# Binder variants for a Streptomyces serine hydrolase

The target is a serine hydrolase from Streptomyces.

Target sequence: MQHGEGAFVAHTGTDVYGPGKVLGVDGESRRVRFVYFVATIAARDLRPASASEEVWVRARLRERAQRYGGQW

Starting binder sequence: MSEKQRLASAAARAIAEILGAMMKLDPKIKFDVKIETEPGKIRLRITARSGGRRRVYIVEVWVNSDGRIKYRQKGEPSSLIEAVLRRLQQ

The two are predicted to dock like this:
């Protein structure tokens, strides 16, 4: 299964979203938490995040969870 | 940059600009965006939630016959989104 729940990913067509974390799987789609919003994207339009991308987004998501109590 | 990449980047920038504009007016607003890719077109379904209220906006982004990126709203219109899209089409 491509990009399972918990995987770190990025969009293959653009860098504008930055990396995100897969929250869930729905058929061929993935629900992805980007830093500022949640998106539903076809799995084939995602790639694995690089190690540096993963480190970056983990830090940003942790910071926002701490700021907003995990509810955002 | 390929046409697919130009289209994907344009859709992503539209999301950033629209969400940014709405967050300036309502800092507690939250978004869920469905991004549907078709040949030559991306359809964005933006669900915005605030204070128990829910609004859904649909934006289509496509490549015109002249190679330019075009935008249009579908469903419930928003004047804020229209202003953003007009700026992006320059």
């Amino acid at each position: 299964m491509q990009h399972g729940e918990g995987a770190f990913v990025a969009h293959t067509g653009t860098d504008v979203y930055g990396p995100g974390k897969v929250l869930g799987v729905d058929g061929e789609s993935r629900r992805v938490r980007f830093v500022y919003f949640v998106a539903t994207i076809a799995a084939r339009d995602l790639r694995p995040a690089s190690a540096s991308e993963e480190v970056w987004v983990r830090a940003r998501l942790r910071e926002r969870a701490q700021r907003y109590g995990g509810q955002w | 940059m390929s046409e697919k990449q130009r289209l994907a980047s344009a859709a992503a920038r539209a999301i950033a600009e629209i969400l940014g504009a709405m967050m300036k007016l309502d800092p507690k607003i939250k978004f869920d965006v469905k991004i549907e890719t078709e040949p030559g077109k991306i359809r964005l379904r933006i669900t915005a939630r605030s204070g128990g209220r829910r609004r859904v906006y649909i934006v289509e982004v496509w490549v015109n016959s002249d190679g330019r990126i075009k935008y249009r709203q579908k469903g419930e219109p928003s004047s804020l989104i229209e202003a953003v899209l007009r700026r992006l089409q320059q």

All structures and binding outcomes here are computed predictions, not assay measurements.

## Round 1

What happens to predicted binding in the R13L+F31Y variant?

Result: It likely falls far below that of the starting design. Beforehand, Arg13 on the binder's first helix rests against target Val16, while Phe31 on its first strand grazes target Phe37 and Val38. The variant has no reliable modelled placement, and neither change can be blamed alone.

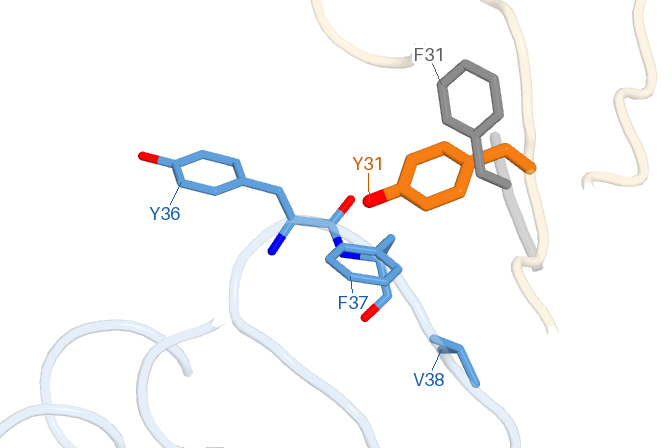
F31Y overlaid on the earlier pose near target Tyr36, Phe37 and Val38, with the old side chain gray, the new one orange and target residues blue. Throughout, dashed lines are the polar contacts of just the one model drawn; the text follows the consensus of the predictions, so the two can differ.

## Round 2

Does the L19A variant outperform the current lead, still the starting design?

Result: No, it is predicted to bind far worse. Leu19 on the binder's helix leans on target Phe37, whereas alanine makes no lasting contact. Binder Ala8 also loses touch with target Gly13. A methyl group may be too small to keep the helix seated.

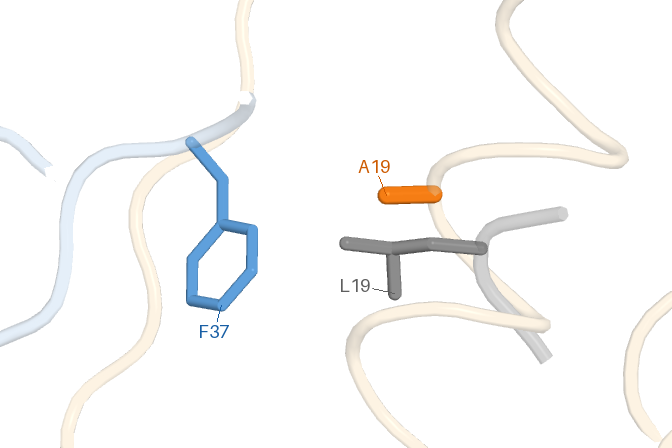
L19A beside target Phe37.

## Round 3

Does A12I strengthen or weaken the complex?

Result: It greatly weakens the modelled complex. Ala12 on the binder's helix nestles against target Val16 and Tyr17. With isoleucine, no convincing bound arrangement emerges, suggesting that a branched side chain needs more room than this spot offers.

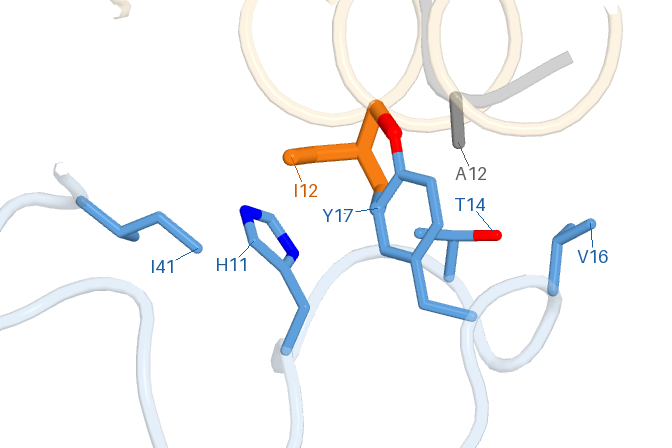
A12I among target His11, Thr14, Val16, Tyr17 and Ile41.

## Round 4

Would S9W make a stronger or weaker binder?

Result: A much weaker one, by prediction. Ser9 on the binder's helix hydrogen-bonds to Thr14 in a target loop. The variant cannot be placed with confidence, plausibly because tryptophan replaces a small hydroxyl with a bulky ring system.

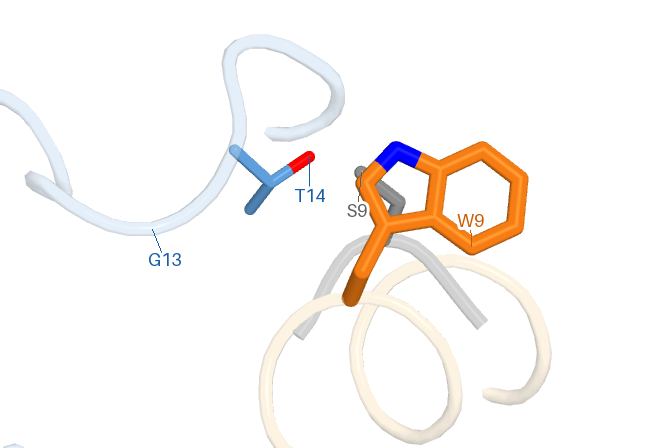
S9W beside target Gly13 and Thr14.

## Round 5

Does A12S+R13A reduce the binder's affinity?

Result: Yes, predicted affinity drops steeply. In the current lead, both helix residues touch target Val16, and binder Ala12 also meets target Tyr17. The variant's position is uncertain. Burying serine's hydroxyl could be costly, but that effect cannot be separated from the loss of arginine.

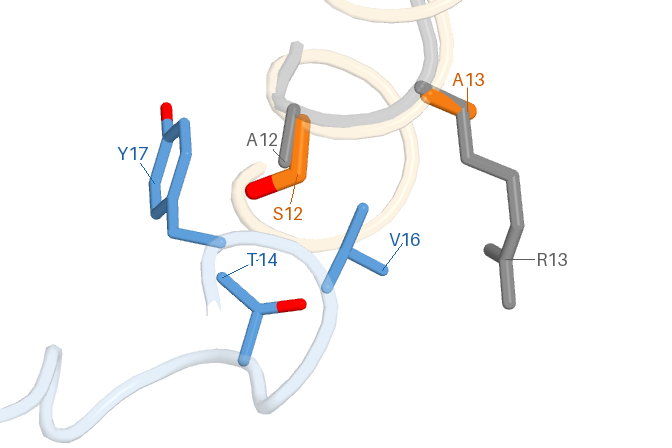
A12S+R13A overlaid on the earlier pose near target Thr14, Val16 and Tyr17.

## Round 6

With V33Q+K34Y, would the binder hold the target more firmly?

Result: No, the expected hold is far looser. Val33 on the binder's first strand touches target Phe37 and forms backbone hydrogen bonds with target Val38 and Thr40, while binder Lys34 lies against that threonine. The variant yields no trustworthy arrangement. Polar glutamine may suit this nonpolar patch poorly, though either change could be responsible.

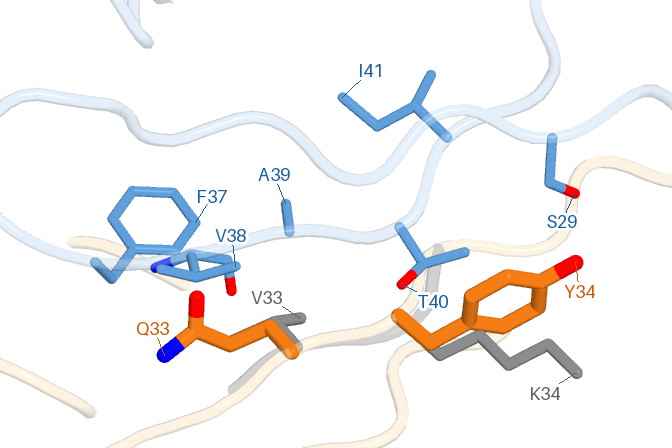
V33Q+K34Y overlaid on the earlier pose along the target strand from Phe37 to Ile41.

## Round 7

What happens to binding in the L19V variant?

Result: Predicted binding goes up, and this variant becomes the current lead. Where leucine rests on target Phe37, valine only brushes that ring and target Tyr36. Elsewhere, binder Val33 gains contact with target Ala39. The binder may settle differently, but the lighter contact at position 19 does not itself explain the gain.

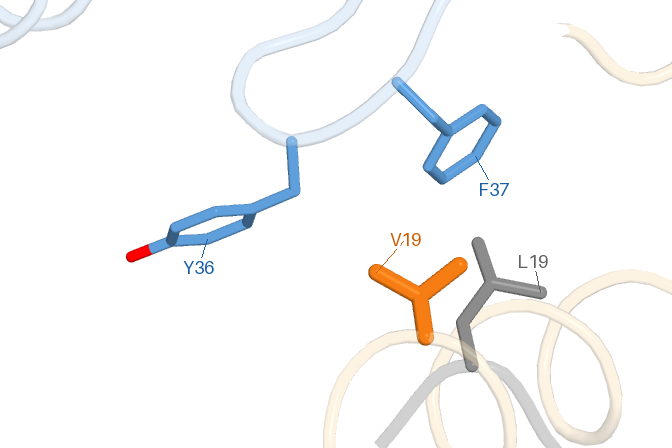
L19V beside target Tyr36 and Phe37.

## Round 8

Does the D32Y variant outperform the current lead?

Result: No, it is predicted to underperform. Asp32 on the binder's first strand forms a salt bridge with target Arg31. Tyrosine instead lies against target Val38 and Trp72, and this packing apparently fails to repay the lost charge pair.

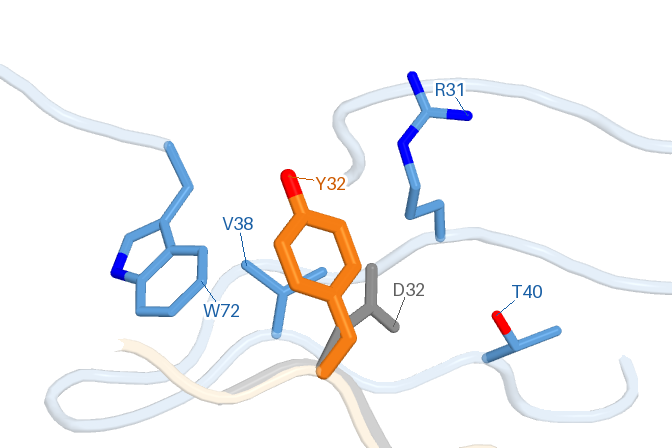
D32Y among target Arg31, Val38, Thr40 and Trp72.

## Round 9

Does V33W strengthen or weaken the complex?

Result: It weakens the computed complex severely. Like valine, tryptophan at this strand position touches target Ala39 and keeps the backbone bonds to target Val38 and Thr40. It also reaches target Phe37. These contacts do not explain the loss, though the large ring may strain the fit.

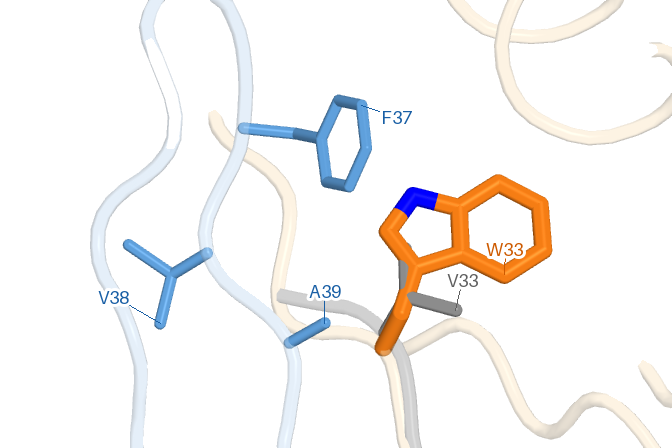
V33W beside target Phe37, Val38 and Ala39.

## Round 10

Would R13F give a stronger or weaker binder?

Result: Neither; predicted binding is comparable, and the change is not kept. Phenylalanine meets target Val16 just as arginine does, suggesting that this helix position does not depend on a positive charge.

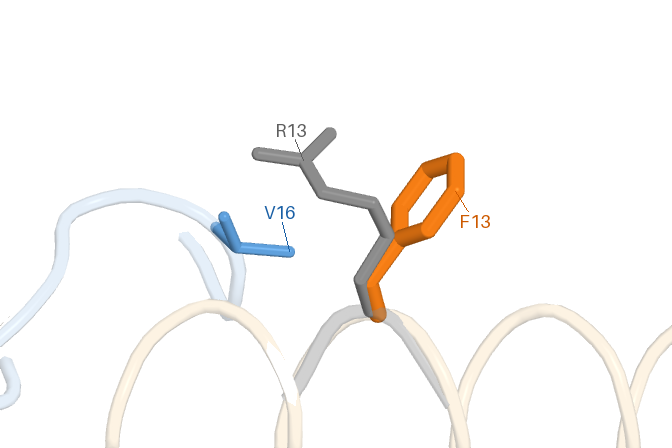
R13F beside target Val16.

## Round 11

Does V19Y+L44Y reduce the binder's affinity?

Result: No, computed affinity rises, and both changes join the current lead. Binder Tyr19 settles against target Tyr36 and Phe37, which valine only skims. On the binder's second strand, Tyr44 hydrogen-bonds to target Tyr17, where leucine has no consistent contact.

Binder Phe31 and Ile35 also gain packing against target Phe37 and Ala39, respectively, while binder Ile15 parts from target Tyr17. Aromatic packing and the new hydrogen bond may both help, but their separate contributions are unknown.

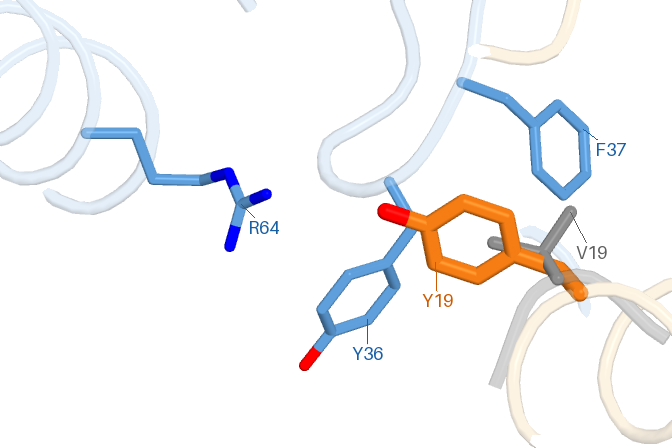
V19Y near target Tyr36, Phe37 and Arg64.

## Round 12

With Y19W+K30A, would the binder grip more firmly?

Result: No, the predicted grip is much weaker. Binder Trp19 retains tyrosine's contacts with target Tyr36 and Phe37. On the first strand, binder Lys30 hydrogen-bonds to the backbone of target Gln71 and lies against target Trp72, and alanine loses both interactions. That loss is a plausible cause, although tryptophan's bulk could also matter.

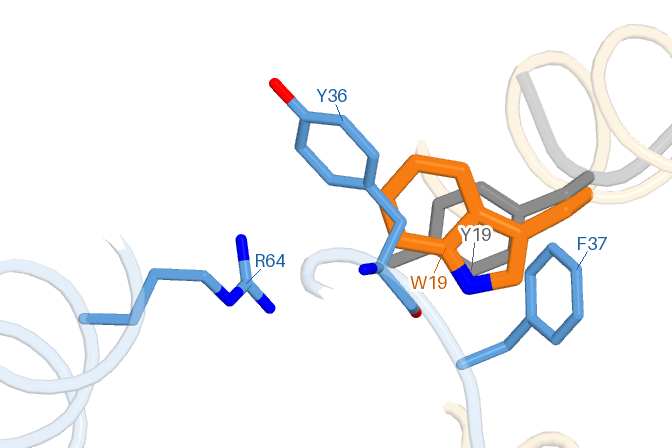
Y19W near target Tyr36, Phe37 and Arg64.

## Round 13

What happens to binding in the A12D variant?

Result: It is predicted to drop sharply. Binder Ala12 fits against target Val16 and Tyr17, but the aspartate variant finds no dependable placement. Pressing a larger, charged group against these largely nonpolar side chains is probably costly.

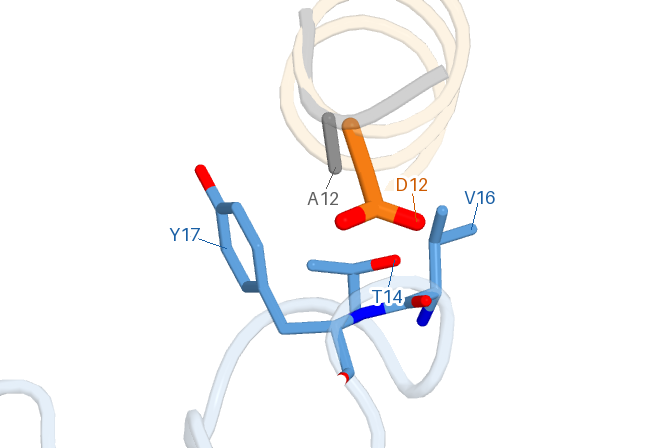
A12D overlaid on the earlier pose near target Thr14, Val16 and Tyr17.

## Round 14

Does the A16M variant outperform the current lead?

Result: Yes, it is predicted to bind better and becomes the current lead. Ala16 on the binder's helix makes no persistent target contact, while methionine reaches target Tyr36 and Phe37. Its long, flexible, nonpolar side chain likely fills space beside the two rings.

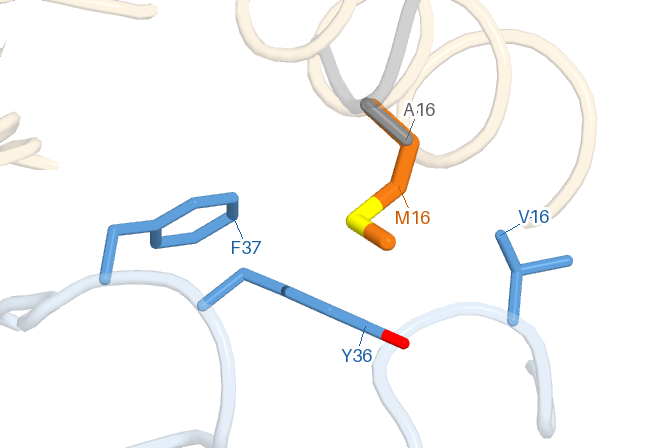
A16M near target Val16, Tyr36 and Phe37.

## Round 15

Does R13E strengthen or weaken the complex?

Result: Neither, according to the prediction, so arginine stays. Binder Glu13 only grazes target Val16, which arginine contacts more fully. Even reversing the charge makes little difference, again suggesting a tolerant position.

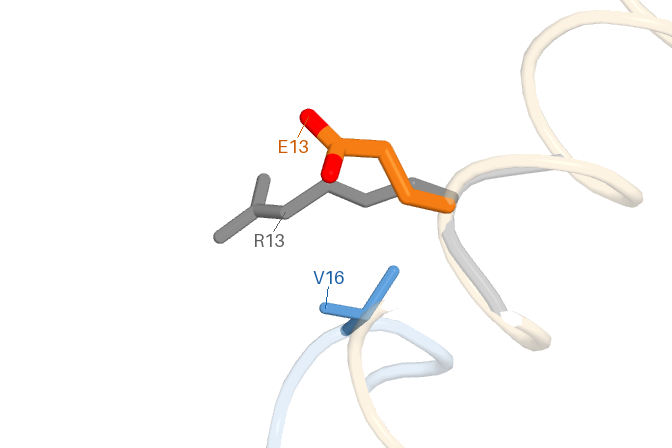
R13E beside target Val16.

## Round 16

Would A12E+R13V produce a stronger or weaker binder?

Result: A far weaker one is expected. The current lead's helix meets target Val16 and Tyr17 here, whereas the variant has no well-defined bound position. Glutamate is the likelier culprit given the A12D outcome, but this pair does not isolate it.

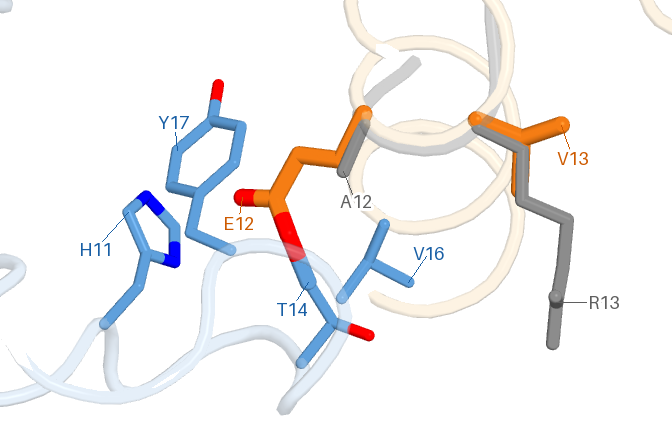
A12E+R13V near target His11, Thr14, Val16 and Tyr17.

## The resulting design

The best design comes from round 14. It carries A16M+L19Y+L44Y relative to the start and is predicted to bind far better, with a confidently modelled interface.

Final binder sequence: MSEKQRLASAAARAIMEIYGAMMKLDPKIKFDVKIETEPGKIRYRITARSGGRRRVYIVEVWVNSDGRIKYRQKGEPSSLIEAVLRRLQQ

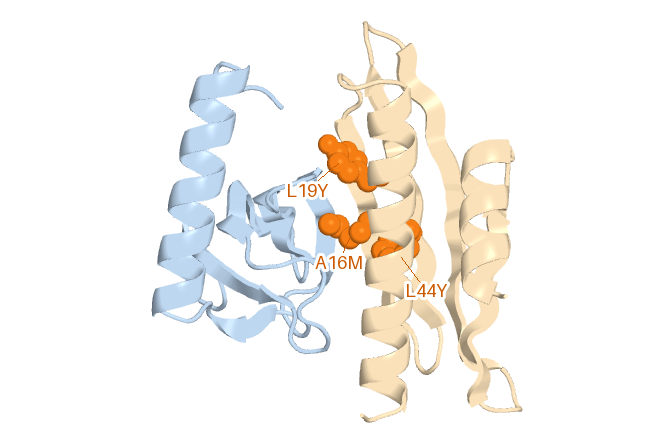
The whole final complex, with the target pale blue, the binder pale orange and side chains that differ from the start as orange spheres.

## What this target wants from a binder

Where the binder's helix meets the target loop from Gly13 to Tyr17, the predictions favor small residues: binder Ala8, hydrogen-bonding Ser9 and especially Ala12. Binder position 13 is more permissive, accepting arginine, phenylalanine or glutamate.

Farther along the helix, they favor covering target Tyr36 and Phe37 with nonpolar or aromatic side chains. Binder Ile15, Met16 and Tyr19 share this role, and in the final model Tyr19 also hydrogen-bonds to the backbone of target Tyr36. Binder Tyr19 is favored jointly with Tyr44, which bonds to target Tyr17.

The binder's first strand pairs with target Val38 and Thr40 through the backbones of Phe31, Val33 and Ile35, whose hydrophobic side chains add packing. The predictions also favor keeping binder Asp32 opposite target Arg31 and, less certainly, binder Lys30 beside target Gln71 and Trp72.

On the binder, they disfavor tryptophan at 9 or 33, added bulk or negative charge at 12, trimming position 19 to alanine, and trading the salt bridge at 32 for aromatic packing.